Researcher: The target is a Knr4/Smi1-like domain-containing protein from an unclassified Chryseobacterium.

Target sequence: MKKVIFINKGLNNEDIKAVKCVDDKYMLLSYFVGQFRFLDDIQEVIDDLENVKNGLQTWGDIIYPLGNNWDIGYGNGSLDVENNVAYFLTGNKYNKSFKIPIQEFIDIMKDWKVFMT

Starting minibinder: MSEEEREMRRKIKRAFRRFISAVSIHDKKFREELLEELRALMKEYEGDPQVRKLLSMMIEAVRGMLNGELDEEEILERQKGIEKRYEKFRRRV

Computed backbone of the complex, before any changes:
């Protein structure tokens, strides 16, 4: 089951590519994915997640030097990856926390890269 | 690249990503906090013409969102221009 879909916004659906969650409980996933607007930034996320999956880096190794640059937006939530699970943790009462397997997260990022190509 | 340039690029990148989030996240408090962050960055880096222009565009867009001055299409047009400006900034030599 898909958790997010990719859409075009604006006049004639050609102006801005965006990410929409299929169910409000996946809202943090849609926010995280949609913040990456350029193919090389999307690829960097993919590479980082692959390195974590393969045991070459920890999530701490990625986010520590950048001061939590992989946050989901100020006060809306955070992303933590541990034991090949991506935990999307809410920072408010309007969003829900959830988890997905890291491979599913990687696949979503790859699909986003294709859509943004 | 100098360490000062590297730090500036990191801060601007973070602000840009938060701006993209603010387009989707219709939360007044989040947008107000982002506006404060953008203004602080402007004070710090306004001596750089490209950064000054990029931050000015983001500030005006966030202000417009907060004040109800921009409809959805206008916000998307601002986002499109800001994305193009940011891409130019991040790829500069």

Modeller: All structures and outcomes here are computer predictions, and none is a measurement of binding.

Researcher: The first step changes the binder's Arg18 to Glu in helix 1, with Tyr86 to Leu and Arg90 to Lys in helix 4. What happens?

Modeller: Predicted affinity rises, and this becomes the parent sequence. Leu86 still rests against target Phe38, while Lys90 leaves that ring but keeps the salt bridges to target Asp40 and Asp41. Glu18 gives up target Tyr74 and sits near the like-charged target Asp71, hardly an obvious benefit. The gain may lie elsewhere, as binder Lys13 now pairs with Asp41, and binder Arg17 hydrogen-bonds to target Gln35 and meets target Trp70.

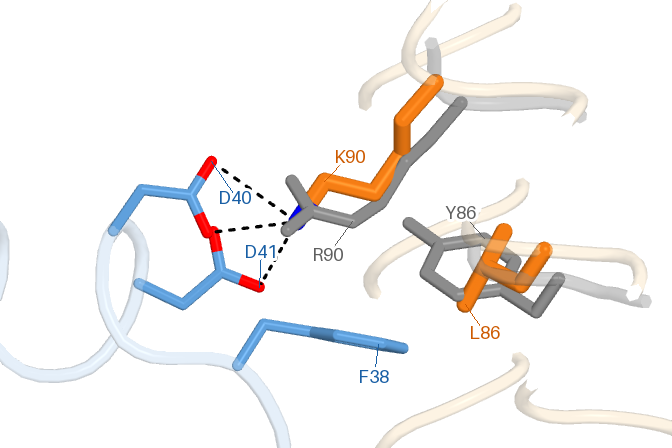
Arg90 to Lys and Tyr86 to Leu beside target Phe38, Asp40 and Asp41, with old side chains gray, new ones orange and target residues blue. In every panel, a dashed line is a polar contact in that particular model; the text follows the consensus of the predictions, so the two can differ.

Researcher: What about Arg10 to Tyr in helix 1 and Glu83 to Gln in helix 4?

Modeller: They come out far behind in the prediction. Arg10's hydrogen bond to the backbone of target Leu66 gives way to a tyrosine lying against target Gly67. Gln83 still hydrogen-bonds to target Arg37 but cannot form glutamate's salt bridge. Either lost charge could be costly.

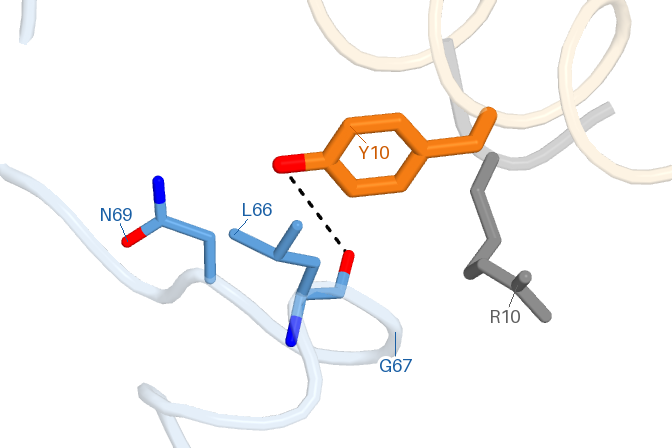
Arg10 to Tyr near target Leu66, Gly67 and Asn69.

Researcher: And Lys29 to Glu and Glu33 to Ala in helix 2, plus Arg91 to Tyr in helix 4?

Modeller: The prediction is about level, so the parent sequence stays. Position 29 has no lasting contact either way, and Glu33 only grazes target Tyr74, leaving alanine little to lose. Tyr91 adds packing and a hydrogen bond to target Asp40, without evident net benefit.

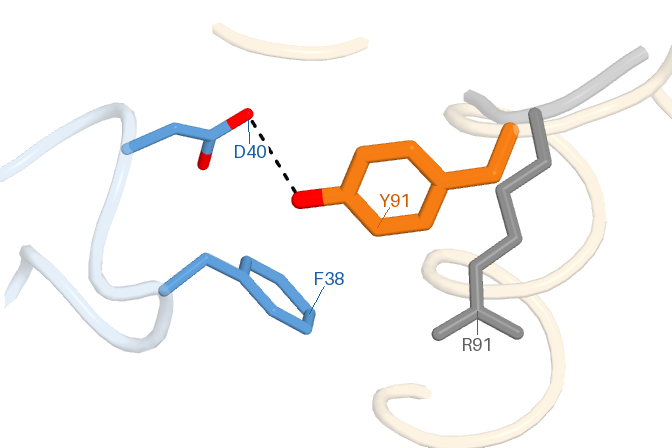
Arg91 to Tyr near target Phe38 and Asp40.

Researcher: Suppose helix 1 takes Ser21 to Asp, and helix 4 takes Glu77 to Lys and Lys80 to Glu?

Modeller: That is predicted to destabilize the complex severely, and no reliable binding arrangement emerges. In the parent sequence, Lys80 pairs with target Asp15 and leans on target Ile16, so reversing its charge could bring repulsion. Asp21 may be unwelcome where serine brushes target Gln35 and Ile72, while Glu77 has no regular partner to lose.

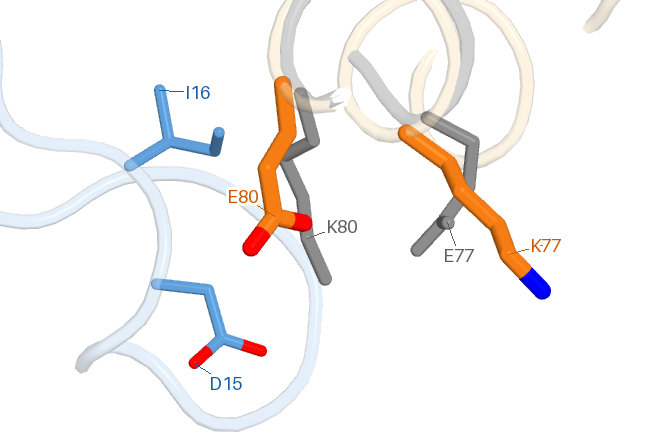
Lys80 to Glu and Glu77 to Lys, with target Asp15 and Ile16.

Researcher: How do Phe16 to Trp, Glu37 to Val and Glu83 to Trp fare, in helices 1, 2 and 4?

Modeller: They are far inferior by the score, and the binder's placement is again uncertain. Phe16 and Glu83 both sit against target Arg37, so two tryptophans might crowd it while removing a salt bridge. Valine also cannot make binder Glu37's hydrogen bond to target Tyr74.

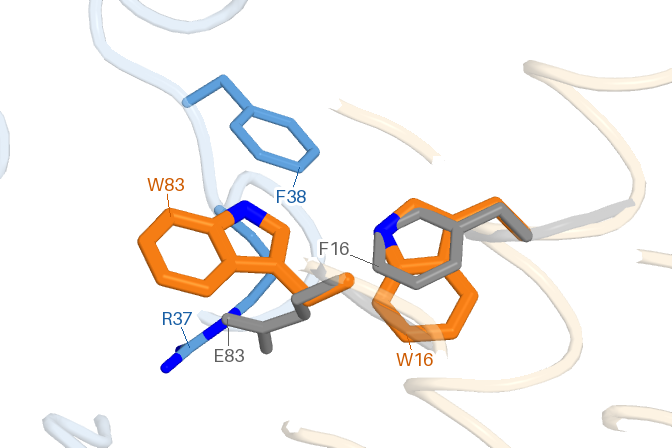
Glu83 to Trp and Phe16 to Trp at target Arg37 and Phe38, with the variant laid onto the earlier design's pose.

Researcher: What follows from Arg10 to Phe, Lys80 to Leu, and Ile25 to Ala in the loop after helix 1?

Modeller: Predicted affinity falls. Phe10 lies against target Gly67 but cannot donate arginine's hydrogen bond. Ala25 scarcely reaches target Tyr31, where isoleucine packs, and Leu80 trades target Asp15 and Ile16 for target Glu14. A new salt bridge from binder Lys84 to Glu14 apparently does not compensate.

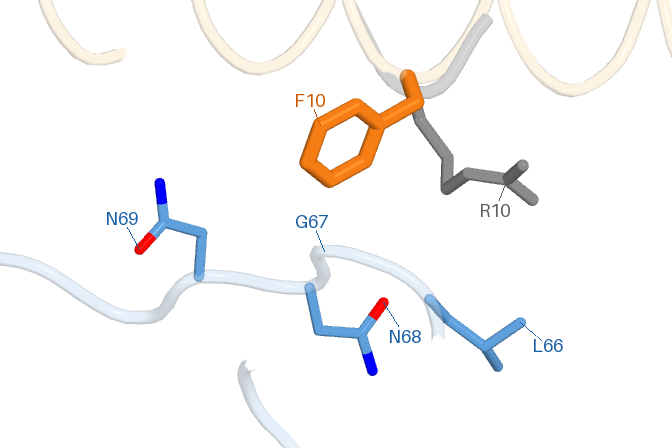
Arg10 to Phe beside target Leu66, Gly67, Asn68 and Asn69.

Researcher: And Phe16 to Lys, with Phe30 to Met and Glu37 to Arg in helix 2?

Modeller: Predicted affinity falls steeply, and the binder docks differently. Lys16 leaves target Arg37 and Phe38 for salt bridges with target Asp41 and Glu44. Met30 and binder Arg37 largely let go of target Tyr74. Charge pairs in a shifted arrangement seem a poor substitute for the earlier packing.

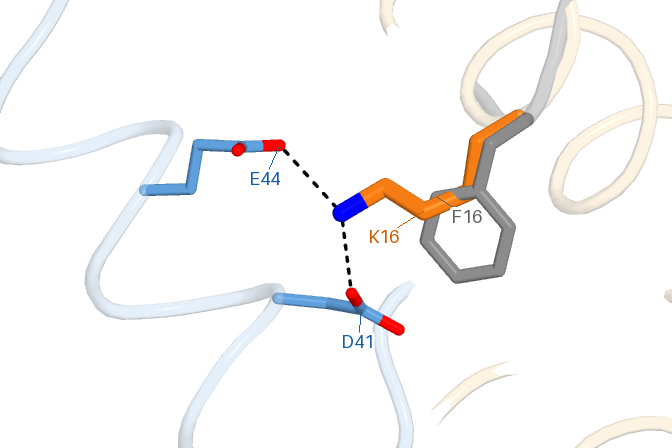
Phe16 to Lys near target Asp41 and Glu44, with the old binder laid onto the new pose.

Researcher: What of Arg14 to Lys and Phe16 to Tyr in helix 1, with Glu37 to Ala?

Modeller: The prediction is essentially unchanged, and the parent sequence stands. Tyr16 keeps a ring against target Arg37 and Phe38, which probably preserves the fit. Lys14 loses the salt bridge to target Asp71, and Ala37 loses the hydrogen bond to target Tyr74. Those links may be dispensable, or offset by binder Glu83 and Glu87 settling against Phe38.

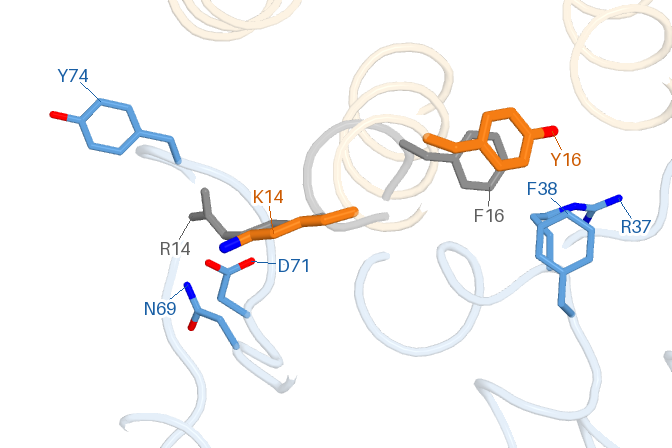
Phe16 to Tyr and Arg14 to Lys, with target Arg37, Phe38, Asn69, Asp71 and Tyr74.

Researcher: How about Glu7 to Ile and Arg10 to Ile in helix 1, plus Lys80 to Trp?

Modeller: They come out behind in the prediction. Ile7 gains a greasy contact with target Leu66, but Ile10 forfeits the bond to that residue's backbone. Trp80 abandons target Asp15 and Ile16 for target Glu14. Added hydrophobic surface seems not to repay the lost polar contacts.

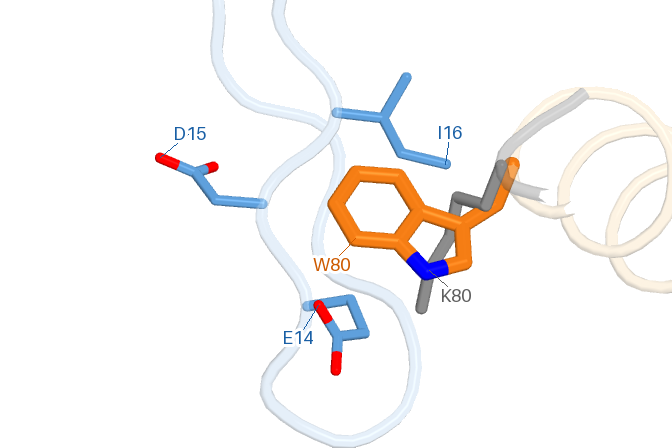
Lys80 to Trp beside target Glu14, Asp15 and Ile16.

Researcher: What does Glu33 to Ala do alongside Glu87 to Ala in helix 4?

Modeller: The pair ties with the parent sequence by the score and is not kept. Glu33 only skims target Tyr74, and alanine manages to pack there. Position 87 merely brushes target Phe38 in both versions. Neither charge appears important.

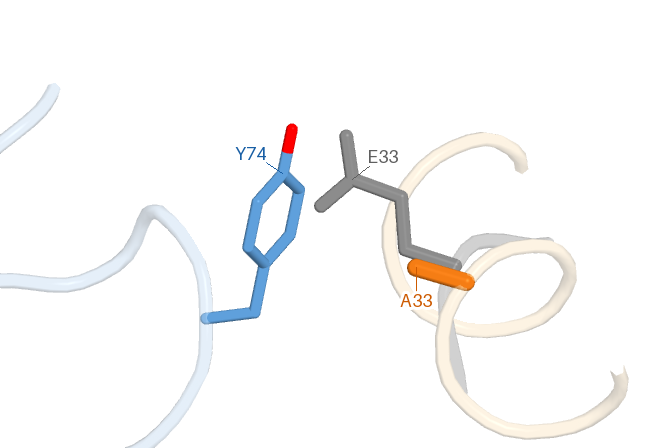
Glu33 to Ala next to target Tyr74.

Researcher: And Ser21 to Val in helix 1, with Phe30 to Gly in helix 2?

Modeller: These are predicted to stabilize the complex, and both enter the parent sequence. Serine hardly reaches target Gln35 and Ile72, whereas valine settles against target Gly73, whose lack of a side chain lets a nonpolar group approach closely. Gly30 surrenders most of the contact with target Tyr74, while binder Glu87 gains packing on target Phe38. Valine is a plausible contributor, but the changes are not tested separately.

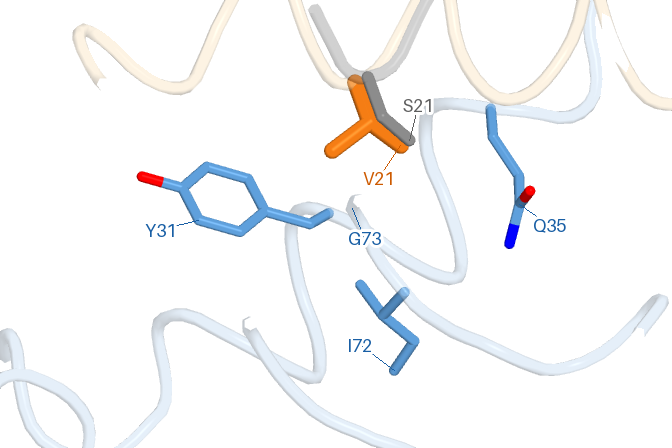
Ser21 to Val among target Tyr31, Gln35, Ile72 and Gly73.

Researcher: What happens with Asp27 to Glu in the loop after helix 1, and Glu87 to Asn?

Modeller: Predicted affinity falls. Asp27 hydrogen-bonds to target Asn76, while the longer glutamate loses that bond and only grazes target Tyr94. Asn87 still meets target Phe38, so the loop change is the likelier cause.

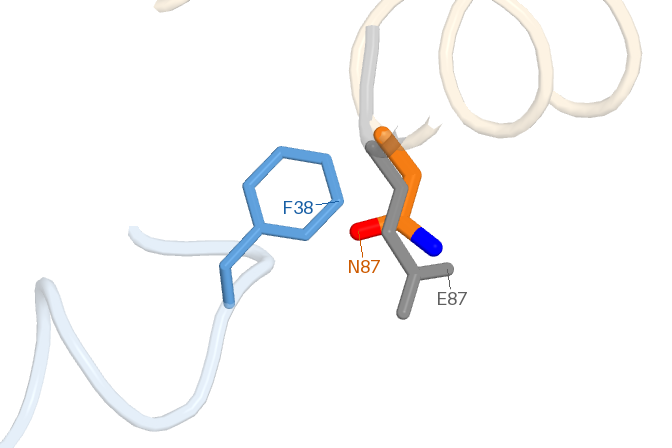
Glu87 to Asn beside target Phe38.

Researcher: Take Glu73 to Leu, Leu76 to Tyr and Lys90 to Gln, all in helix 4.

Modeller: That variant is inferior by the score. Leu73 loosens the contact with target Leu11, and Tyr76 hydrogen-bonds to target Lys9 but leaves target Ile16. Neutral Gln90 loses the salt bridges to target Asp40 and Asp41. Binder Glu18 and Glu37 also release target Tyr74, so the damage may be widespread.

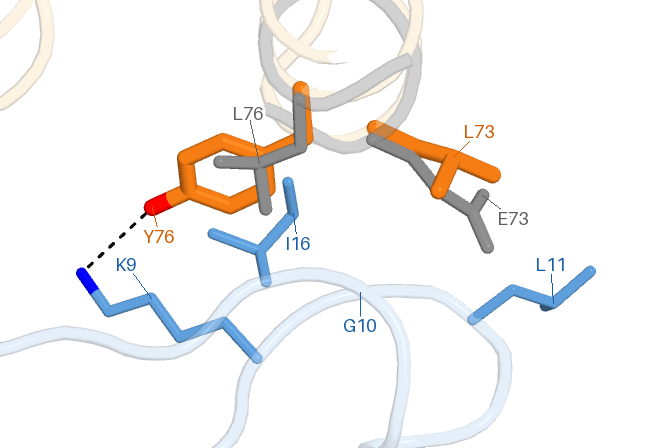
Leu76 to Tyr and Glu73 to Leu, with target Lys9, Gly10, Leu11 and Ile16.

Researcher: Within helix 1, what about Phe16 to Val, Glu18 to Phe and Ser24 to Gly?

Modeller: They are predicted to destabilize the complex. Phe18 spreads along the target loop from Asp71 to Tyr74, but sacrifices the hydrogen bond that Glu18 makes to the Gly73 backbone in this parent sequence. Val16 falls short of target Arg37 and Phe38, and Gly24 loses target Tyr31. The new ring apparently cannot cover those losses.

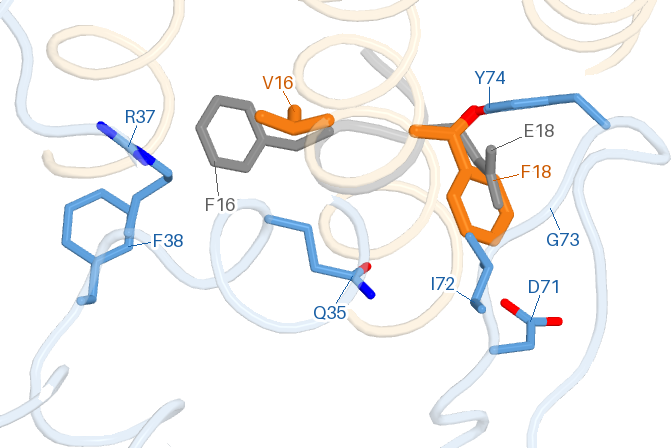
Glu18 to Phe and Phe16 to Val, with target Gln35, Arg37, Phe38 and Asp71 through Tyr74.

Researcher: And Asp27 to Pro, with Glu73 to Gln and Glu77 to Met in helix 4?

Modeller: They come out behind in the prediction. Pro27 rests on target Tyr94 but cannot donate a hydrogen bond or replace aspartate's link to target Asn76, and binder Ile25 slips off Asn76 too. Gln73 keeps only a faint contact with target Leu11, and Met77 loses the slight one glutamate has. Both regions seem to loosen.

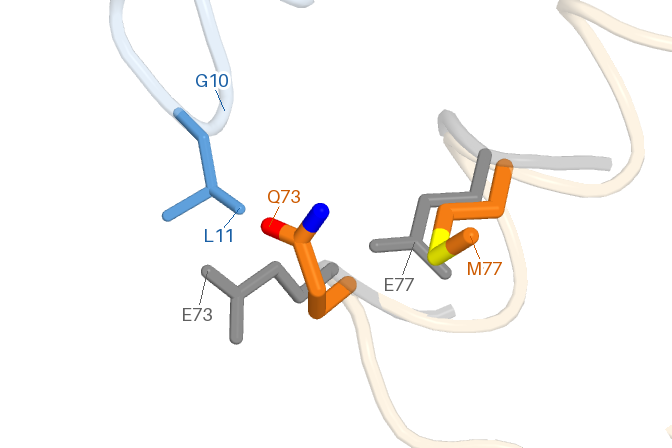
Glu73 to Gln and Glu77 to Met near target Gly10 and Leu11.

Researcher: Where do Arg14 to His, Phe16 to Gln and Glu87 to Asp land?

Modeller: They land far behind in the prediction. Gln16 only skims target Gln35 and Arg37 and loses target Phe38. Position 14 is marginal before and after, and Asp87 still meets Phe38. Suspicion therefore falls on the missing ring at position 16, consistent with the lysine and valine variants.

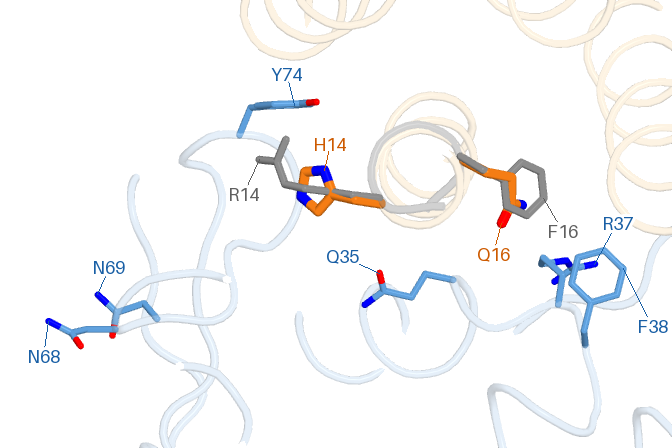
Phe16 to Gln and Arg14 to His, with target Gln35, Arg37, Phe38, Asn68, Asn69 and Tyr74.

Researcher: What about Ser24 to Ala in helix 1, His26 to Asp in the following loop, and Arg85 to Ala in helix 4?

Modeller: The variant is superior by the score and becomes the parent sequence. Ala24 sits against target Tyr31 as serine does, and its helix-favoring methyl may suit that ring better. Positions 26 and 85 have no persistent target contact either way. Binder Lys13 gains a salt bridge to target Glu44, and binder Gln79 reaches target Ile16, so the benefit could be indirect.

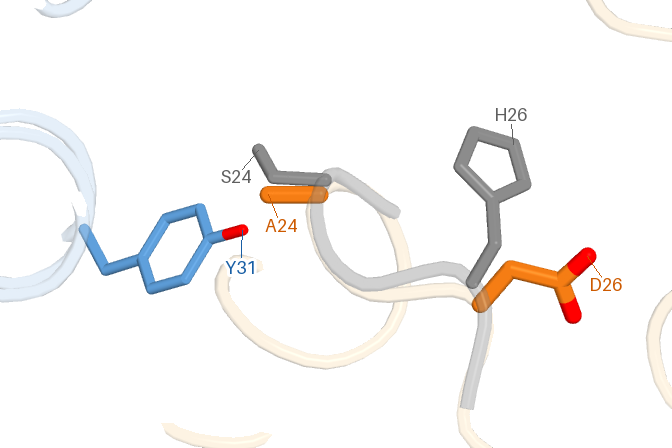
Ser24 to Ala beside target Tyr31.

Researcher: And Asp27 to Asn, Lys80 to Leu, and Lys84 to Arg in helix 4?

Modeller: Predicted affinity falls. Asn27 keeps the hydrogen bond to target Asn76, Leu80 keeps target Ile16 and adds target Glu14, and position 84 stays clear of the target. Binder Gln79 leaves Ile16, but the contacts offer no clear explanation.

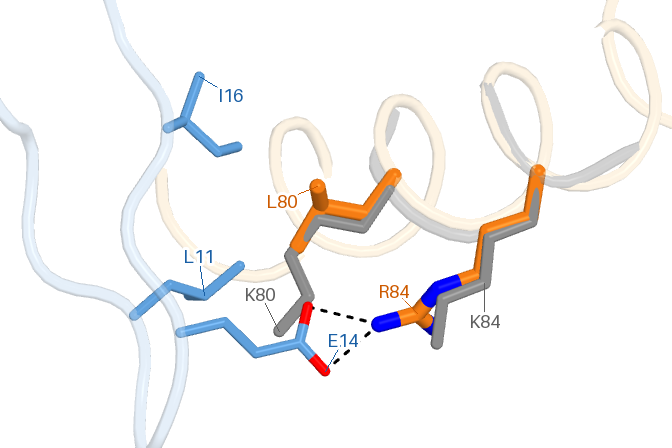
Lys80 to Leu and Lys84 to Arg near target Leu11, Glu14 and Ile16.

Researcher: Which design is best overall?

Modeller: The one carrying Arg18 to Glu, Ser21 to Val, Ser24 to Ala, His26 to Asp, Phe30 to Gly, Arg85 to Ala, Tyr86 to Leu and Arg90 to Lys. It comes out far ahead of the start in the prediction, with a confidently modelled interface.

Final sequence: MSEEEREMRRKIKRAFREFIVAVAIDDKKGREELLEELRALMKEYEGDPQVRKLLSMMIEAVRGMLNGELDEEEILERQKGIEKALEKFKRRV

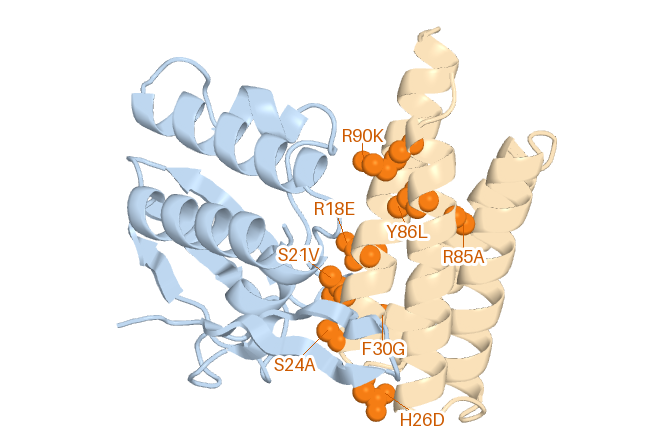
The whole final complex, with the target pale blue, the binder pale orange and side chains that differ from the start as orange spheres.

Researcher: What does this target want from a binder?

Modeller: The changes come in groups, so each preference is an inference. The predictions favor Phe or Tyr at binder position 16 against target Arg37 and Phe38, with Glu83 pairing with that arginine. They favor Lys13 and Lys90 facing the target's acidic Asp40, Asp41 and Glu44. Small nonpolar Val21 and Ala24 suit target Gly73 and Tyr31, with Ile25 alongside. Binder Arg10, Arg17, Glu18 and Asp27 supply hydrogen bonds, while binder Glu73, Leu76 and Lys80 cover target Leu11 and Ile16.

Binder positions 29 and 33 look tolerant. The predictions argue against removing the ring at 16 or enlarging it to tryptophan, neutralizing 83 or 90, replacing Asp27 or Lys80, and trading Arg10 for hydrophobic bulk.